Biochemist: The target is a HicB family antitoxin from a type II toxin-antitoxin system of Betaproteobacteria.

Target sequence: MVTFMAFVRRQADGSCTVEFPDLPGCVAVAAHPEHAGALAGDELARYLAALTQFGEPIPKPSSNAQLAHDPRRGNAELVAFGIDPRLLGLAHALTYHTL

Starting nanobody, numbered sequentially along the chain: QVKLQESGGGLVQPGGSLRLSCASSVPISSLDFMGWYRQAPGKQRELVAGIMYNGRTYYADSVKGRFTISRDDAKNTVFLQMNSLTTEDTAVYYCNALQLLGGDRYDYWGQGTQVTVSS

Co-folded model of the target and the binder:
């Protein structure tokens, strides 16, 4: 199981956004908050699978402690999302970004 | 089952341009990733450029600034515009697509199109 933290924000209109700070452009928008988890999980899986096709290293996930003080967080809730490594192919878990 | 067909390869002089096309048998909006790989004689296949379902693009360092990947959903086609070609770009170019269905990963490949850069 590979786990990424996400910033979850609720909007006044009842919608919910989920943004993954370690994965630029990996964003899900749910019209209703009860769908946010599934939509974000799907977005995460698609993003990471596509990234492994390009051969770029999967970024090392930031810890909760690192993100708690990230200026991008604002009032967002931190939520953990896991992904099955099998969706990333057999070599994906060994290709963390090293810088 | 997704079928991919490449076209647009050929012989070109150094500094020239080519545009590769990859037609898909299904709507490309249903595919999670499409990309171009290349393989030169005696070398391993390498990813050249990719485009994700959300429009984000990726390029190998050796082609950045010279190659542009794009998609046309109405034509079910992905394109690779290759400019400022050098002999190092000579290879067979393969179209690839990735599809996630029901928790399973499927990869599809075209048969390839030859690009030859020669003076």
């Amino acid at each position: 199981m590979v786990t990424f933290m996400a910033f979850v924000r609720r909007q006044a209109d009842g919608s919910c956004t989920v943004e993954f700070p370690d994965l630029p452009g990996c964003v899900a928008v749910a019209a209703h908050p009860e769908h946010a988890g599934a939509l974000a999980g799907d977005e995460l899986a698609r993003y990471l699978a596509a990234l492994t096709q390009f051969g770029e290293p999967i970024p090392k996930p930031s810890s909760n402690a690192q993100l708690a003080h990230d200026p991008r967080r604002g009032n967002a809730e931190l939520v953990a999302f896991g992904i099955d490594p099998r969706l990333l192919g057999l070599a994906h878990a060994l290709t963390y970004h090293t810088l | 089952q997704v079928k991919l067909q490449e076209s647009g390869g050929g012989l070109v002089q150094p500094g020239g341009s080519l545009r590769l096309s990859c037609a898909s048998s299904v709507p490309i909006s249903s595919l999670d990733f499409m990309g171009w790989y290349r393989q030169a004689p005696g070398k391993q296949r390498e990813l050249v450029a990719g485009i994700m379902y959300n429009g984000r693009t990726y390029y190998a360092d050796s082609v950045k600034g010279r190659f542009t990947i794009s998609r046309d959903d109405a034509k079910n086609t992905v394109f690779l515009q290759m400019n400022s070609l050098t002999t190092e770009d000579t290879a067979v170019y393969y179209c690839n697509a990735l599809q996630l269905l029901g928790g399973d990963r499927y990869d599809y490949w075209g048969q390839g199109t030859q690009v030859t850069v020669s003076s």

Structural biologist: The structures and all effects on binding are computed predictions, presumably sensible estimates, and none is a measurement.

Biochemist: The first step is Y53F/Y59W, both in the nanobody's CDR2. What happens?

Structural biologist: The pair is expected to reduce affinity, so it is dropped. One edit removes a hydroxyl and the other enlarges a ring, but neither design is placed reliably on the target, so contacts offer no explanation.

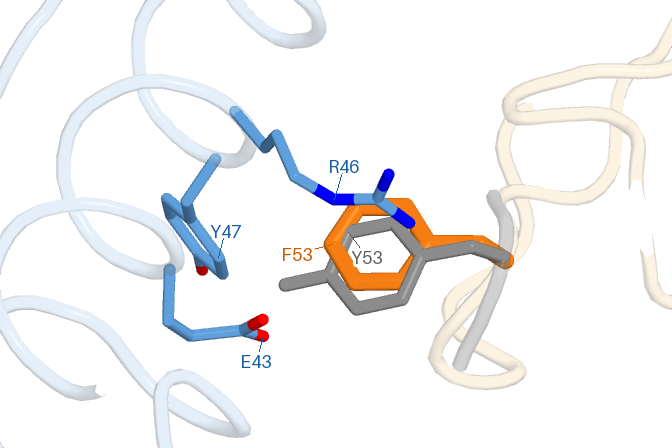
Y53F with target Glu43, Arg46 and Tyr47; close-ups show the old side chain in gray, the new in orange and target residues in blue. Dashes in these pictures mark polar contacts in a single prediction; some don't hold up in repeat predictions, and the text doesn't count them.

Biochemist: What about Y59F/R105G, spanning CDR2 and CDR3?

Structural biologist: By the model, this is less likely to bind than the start. It removes a hydroxyl and a long, positively charged side chain. With the binding geometry unresolved, neither loss can be singled out.

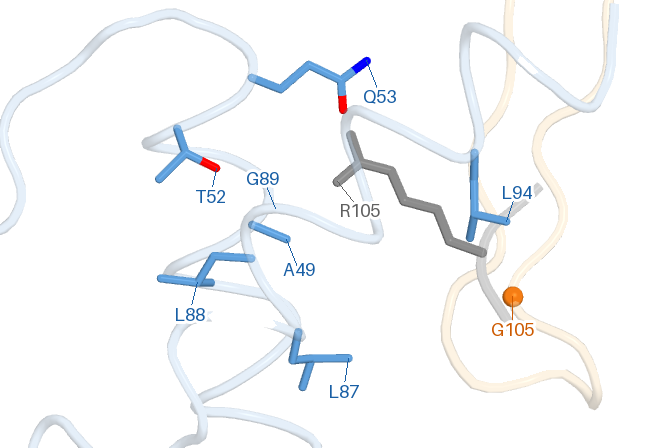
R105G with target residues including Gln53, Leu87 and Gly89.

Biochemist: And Y58I alone, in CDR2?

Structural biologist: Predicted affinity is about the same, and the start stays. Swapping the aromatic ring for a branched aliphatic side chain leaves the nanobody's placement uncertain.

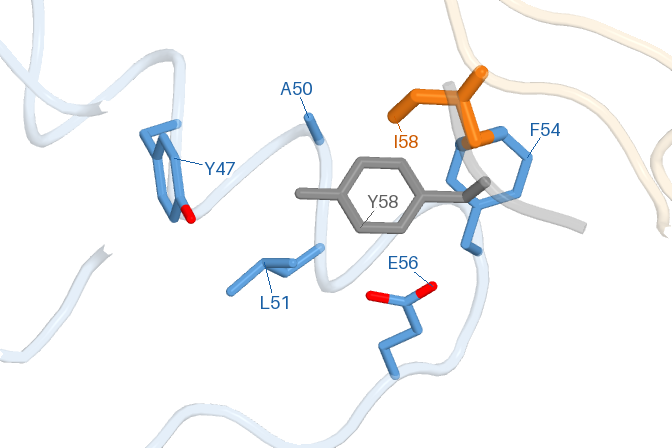
Y58I with target residues including Phe54 and Glu56.

Biochemist: How does Y53H fare?

Structural biologist: It is expected to reduce affinity and is set aside. Histidine offers a smaller, more polar ring, but there is no dependable interface in which to interpret that.

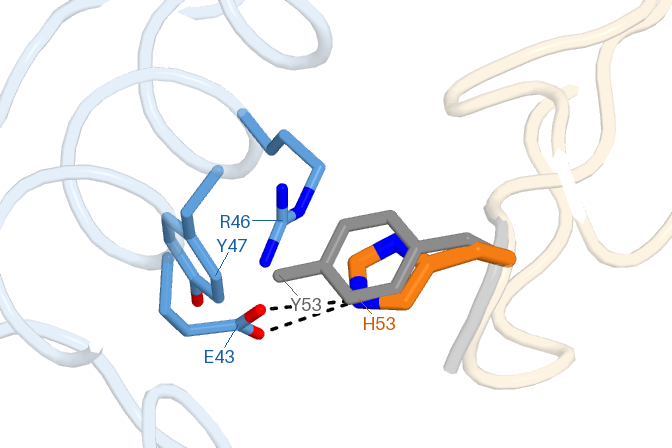
Y53H with target Glu43, Arg46 and Tyr47.

Biochemist: The next step combines CDR2 and CDR3 edits, M52H/L100M.

Structural biologist: Binding becomes less likely, by the model. A flexible, nonpolar methionine becomes a polar ring, and a leucine gives way to an unbranched chain. The complex remains too uncertain to say which matters.

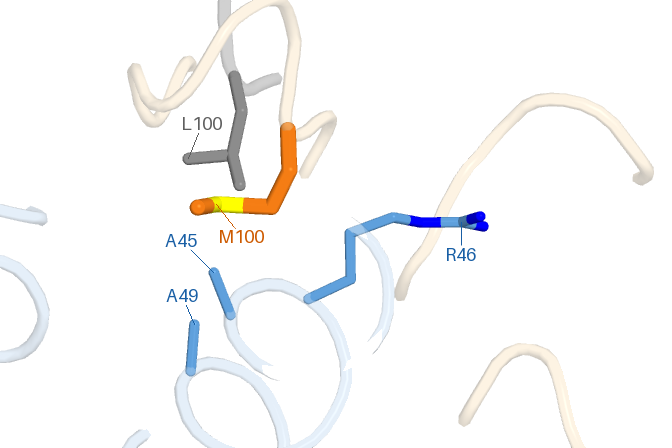
L100M with target Ala45, Arg46 and Ala49.

Biochemist: What does Y59H do?

Structural biologist: No real change in affinity is expected, so it is not kept. The nanobody's new His59 makes no consistent contact with the target.

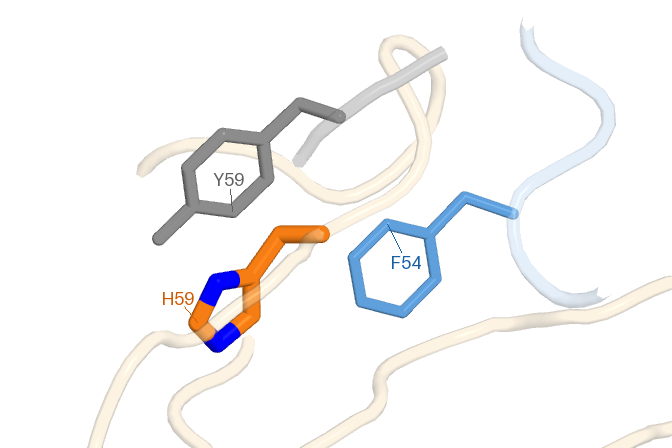
Y59H with target Phe54.

Biochemist: And M52F?

Structural biologist: The model expects reduced affinity, leaving the start as the best design so far. Phenylalanine is still hydrophobic, though bulkier and stiffer. Without a trustworthy placement, the cause stays open.

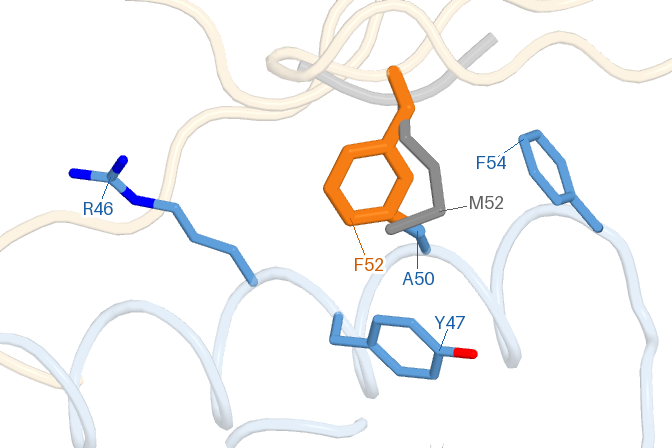
M52F with target Arg46, Tyr47, Ala50 and Phe54.

Biochemist: What comes of N96Y/D104Q, both in CDR3?

Structural biologist: Together they are expected to enhance affinity, and both are carried forward. Where the placement was uncertain, nanobody Tyr96 now rests against Gln53 on a target helix, while nanobody Gln104 grazes target Leu87. The added ring surface may help, as may removing a negative charge, but this step cannot separate them.

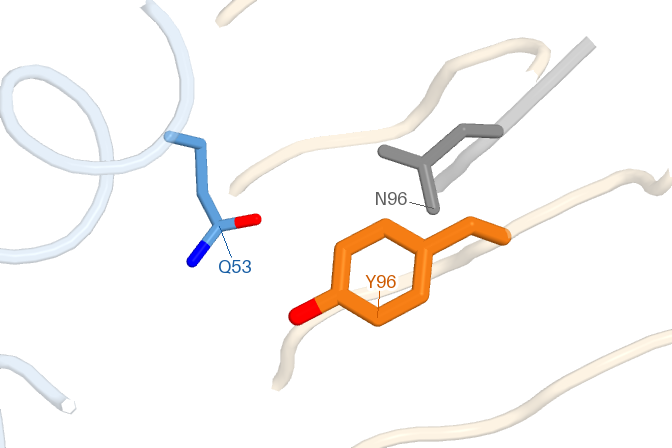
N96Y with target Gln53.

Biochemist: On that background, what about Y53F by itself?

Structural biologist: It is less likely to bind, by the model, so tyrosine stays. Nanobody Tyr53 lies against target Glu43 and Arg46 and hydrogen-bonds to that glutamate. Phenylalanine keeps the packing and also meets target Tyr47, but lacks the hydroxyl for the bond. That suggests the bond is worth more than the extra packing.

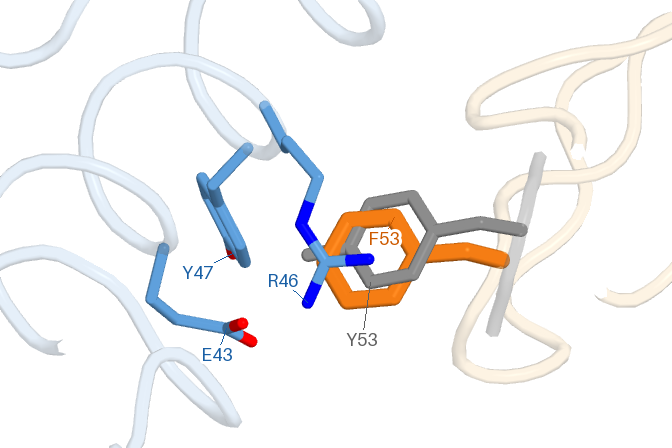
Y53F with target Glu43, Arg46 and Tyr47.

Biochemist: How about Y58N?

Structural biologist: Enhanced affinity is predicted, making this the best design so far. Both tyrosine and asparagine sit against target Phe54, so the contacts don't explain the gain. A small polar residue may simply suit this spot near target Glu56.

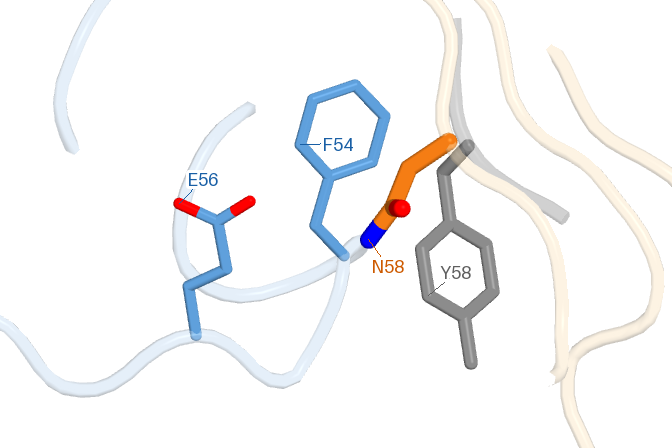
Y58N with target Phe54 and Glu56.

Biochemist: Staying in CDR2, what does G50I do?

Structural biologist: It is expected to reduce affinity sharply and is rejected. Nanobody Gly50 only brushes target Phe54, and with isoleucine the model no longer settles on a binding arrangement. Probably there is no room for a bulky, branched side chain there.

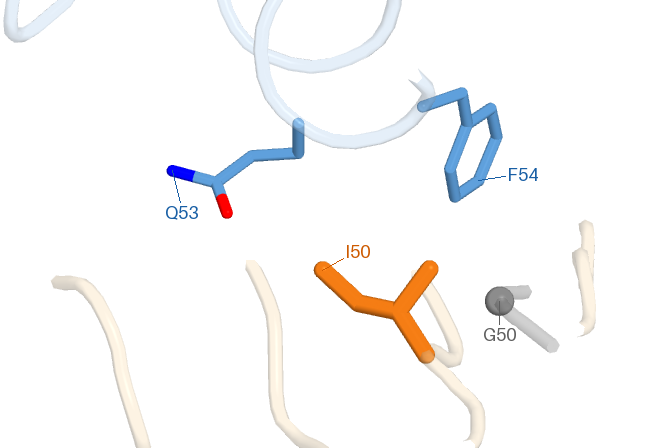
G50I with target Gln53 and Phe54.

Biochemist: And Y53G?

Structural biologist: That design is far less likely to bind, by the model. In the best design so far, Tyr53 hydrogen-bonds to target Glu43 and nestles against Glu43, Arg46 and Tyr47. Glycine holds no lasting contact, so losing both ring and hydroxyl plausibly explains the large drop.

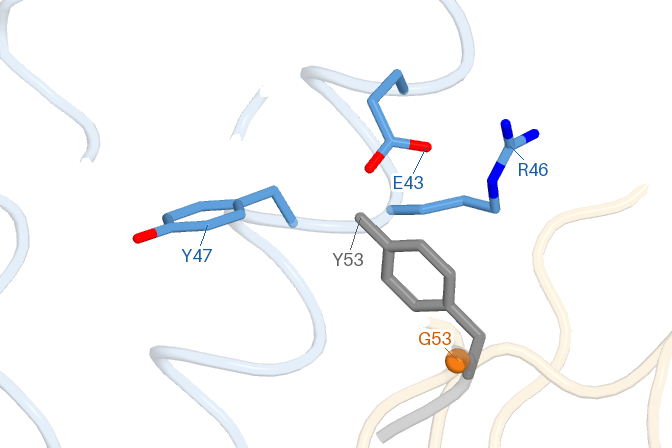
Y53G with target Glu43, Arg46 and Tyr47.

Biochemist: Back in CDR3, what about Q104V?

Structural biologist: Affinity is expected to fall, so glutamine is retained. Either side chain only skims target Leu87, leaving the loss unexplained by contacts. Valine's branching near the backbone might alter the loop, but that is conjecture.

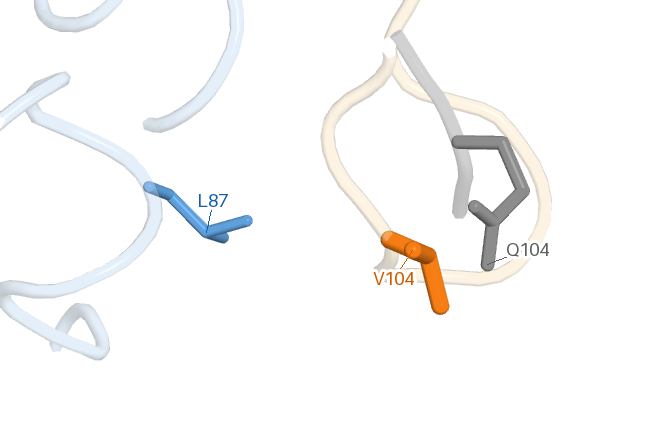
Q104V with target Leu87.

Biochemist: The next step is F33A, in CDR1.

Structural biologist: This edit is expected to enhance affinity and is kept. Nanobody Phe33 contacts target Ala50, Gln53 and Phe54, and alanine retains Ala50 and Phe54. Elsewhere, framework Tyr37 gains a hydrogen bond to the backbone of target Gln53 and nanobody Leu98 reaches target Ala50, while nanobody Arg105 loses touch with target Gly89. The smaller side chain may let its neighbors settle closer to the helix.

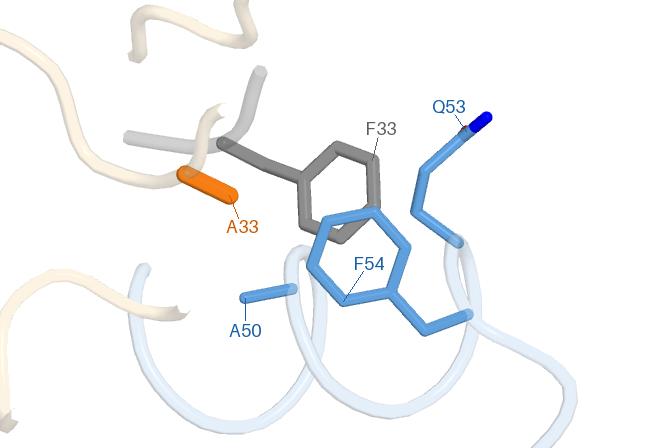
F33A with target Ala50, Gln53 and Phe54.

Biochemist: And L31F, in the same loop?

Structural biologist: By the model, it is about equally likely to bind, and leucine stays. Neither residue engages the target consistently. The contact between nanobody Leu98 and target Ala50 disappears, with little apparent cost.

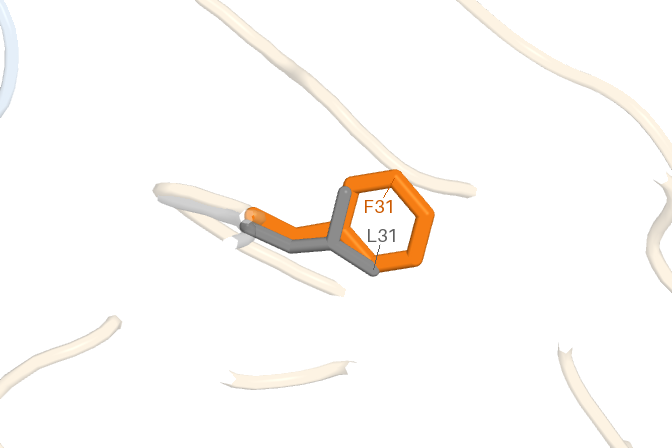
L31F, with no target residue near enough to draw.

Biochemist: What happens with Y53L?

Structural biologist: The prediction is reduced affinity, so it is discarded. Leucine maintains neither the hydrogen bond to target Glu43 nor the packing against Glu43, Arg46 and Tyr47. Hydrophobic character alone seems insufficient for this partly charged patch.

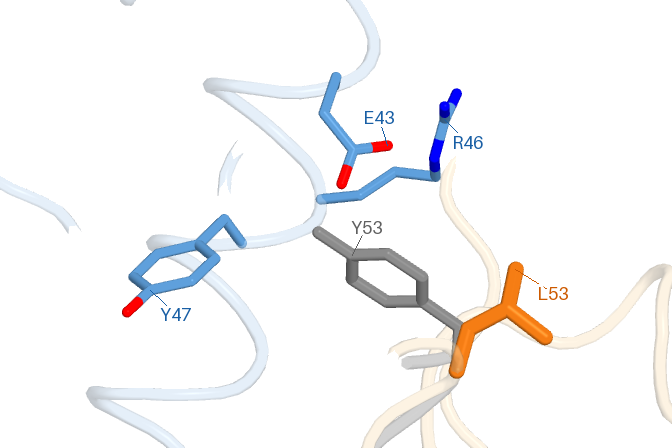
Y53L with target Glu43, Arg46 and Tyr47.

Biochemist: And M52I/Y96N, which restores the nanobody's original Asn96?

Structural biologist: A large reduction in affinity is expected, and neither edit is kept. Nanobody Met52 touches target Tyr47, Ala50, Leu51 and Phe54, whereas isoleucine reaches only Ala50 and Phe54. Asn96 still hydrogen-bonds to target Gln53, as Tyr96 does, but loses the ring's packing.

The surroundings shift too. Nanobody Tyr37 loses a hydrogen bond to target Gln53, nanobody Leu98 leaves target Ala50, and nanobody Arg105 trades packing against target Leu87 for Gly89. Nanobody Asn58 gains a hydrogen bond to the backbone of target Phe54 and contact with target Glu56, apparently without compensating. Poorer packing along the helix is a plausible cause, though neither edit can be blamed alone.

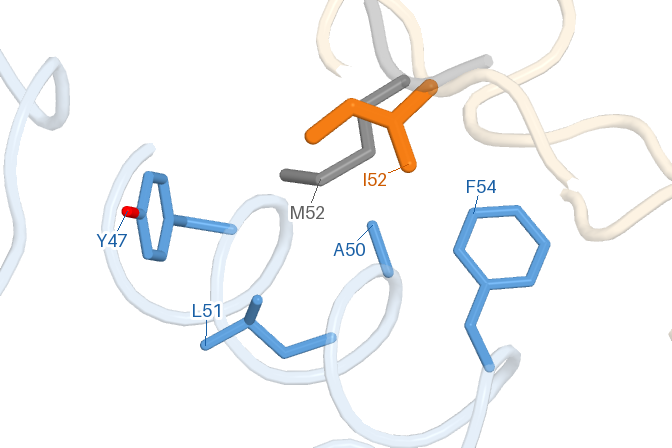
M52I with target Tyr47, Ala50, Leu51 and Phe54.

Biochemist: Which design is best overall?

Structural biologist: The one carrying F33A/Y58N/N96Y/D104Q. By the model it is far more likely to bind than the start, and its interface is predicted with confidence.

Final sequence: QVKLQESGGGLVQPGGSLRLSCASSVPISSLDAMGWYRQAPGKQRELVAGIMYNGRTNYADSVKGRFTISRDDAKNTVFLQMNSLTTEDTAVYYCYALQLLGGQRYDYWGQGTQVTVSS

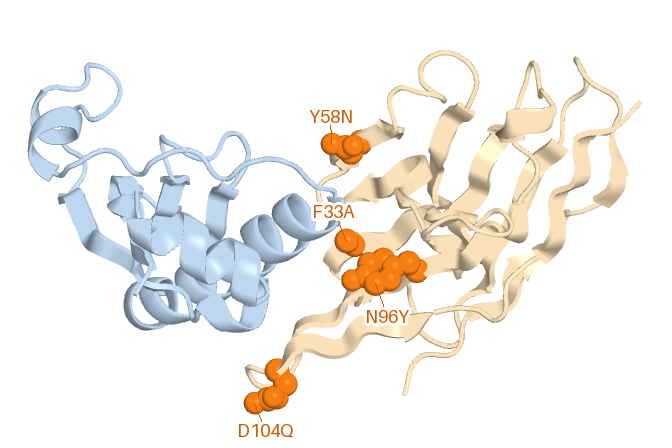
The whole final complex, with the target pale blue, the nanobody pale orange and side chains that differ from the start as orange spheres.

Biochemist: So what does this target want from a binder?

Structural biologist: The predictions favor a close fit along the target's helical stretch from Glu43 to Phe54. Nanobody Ala33, Leu47, Met52, Leu98 and Leu100 cover its largely nonpolar surface, including target Ala49, Ala50 and Phe54. Small residues are favored at nanobody positions 33 and 50, and flexible methionine appears to suit 52.

Nanobody tyrosines combine packing with hydrogen bonding: Tyr53 at target Glu43, and Tyr96 at target Gln53. The case for Tyr53 is firmer, since position 96 never changes alone.

Polar contacts complete the modelled interface. Nanobody Asp32 and Arg56 form salt bridges with target Arg46 and Glu56, respectively, though no edit tests them. Nanobody Asn58 hydrogen-bonds to target Glu56, and nanobody Arg105 to target Gln53 and the backbone of Leu87.

On the nanobody, the predictions argue against bulk at 33 or 50, giving up the ring or hydroxyl at 53, valine in place of glutamine at 104, and sacrificing the packing of Met52 and Tyr96 together.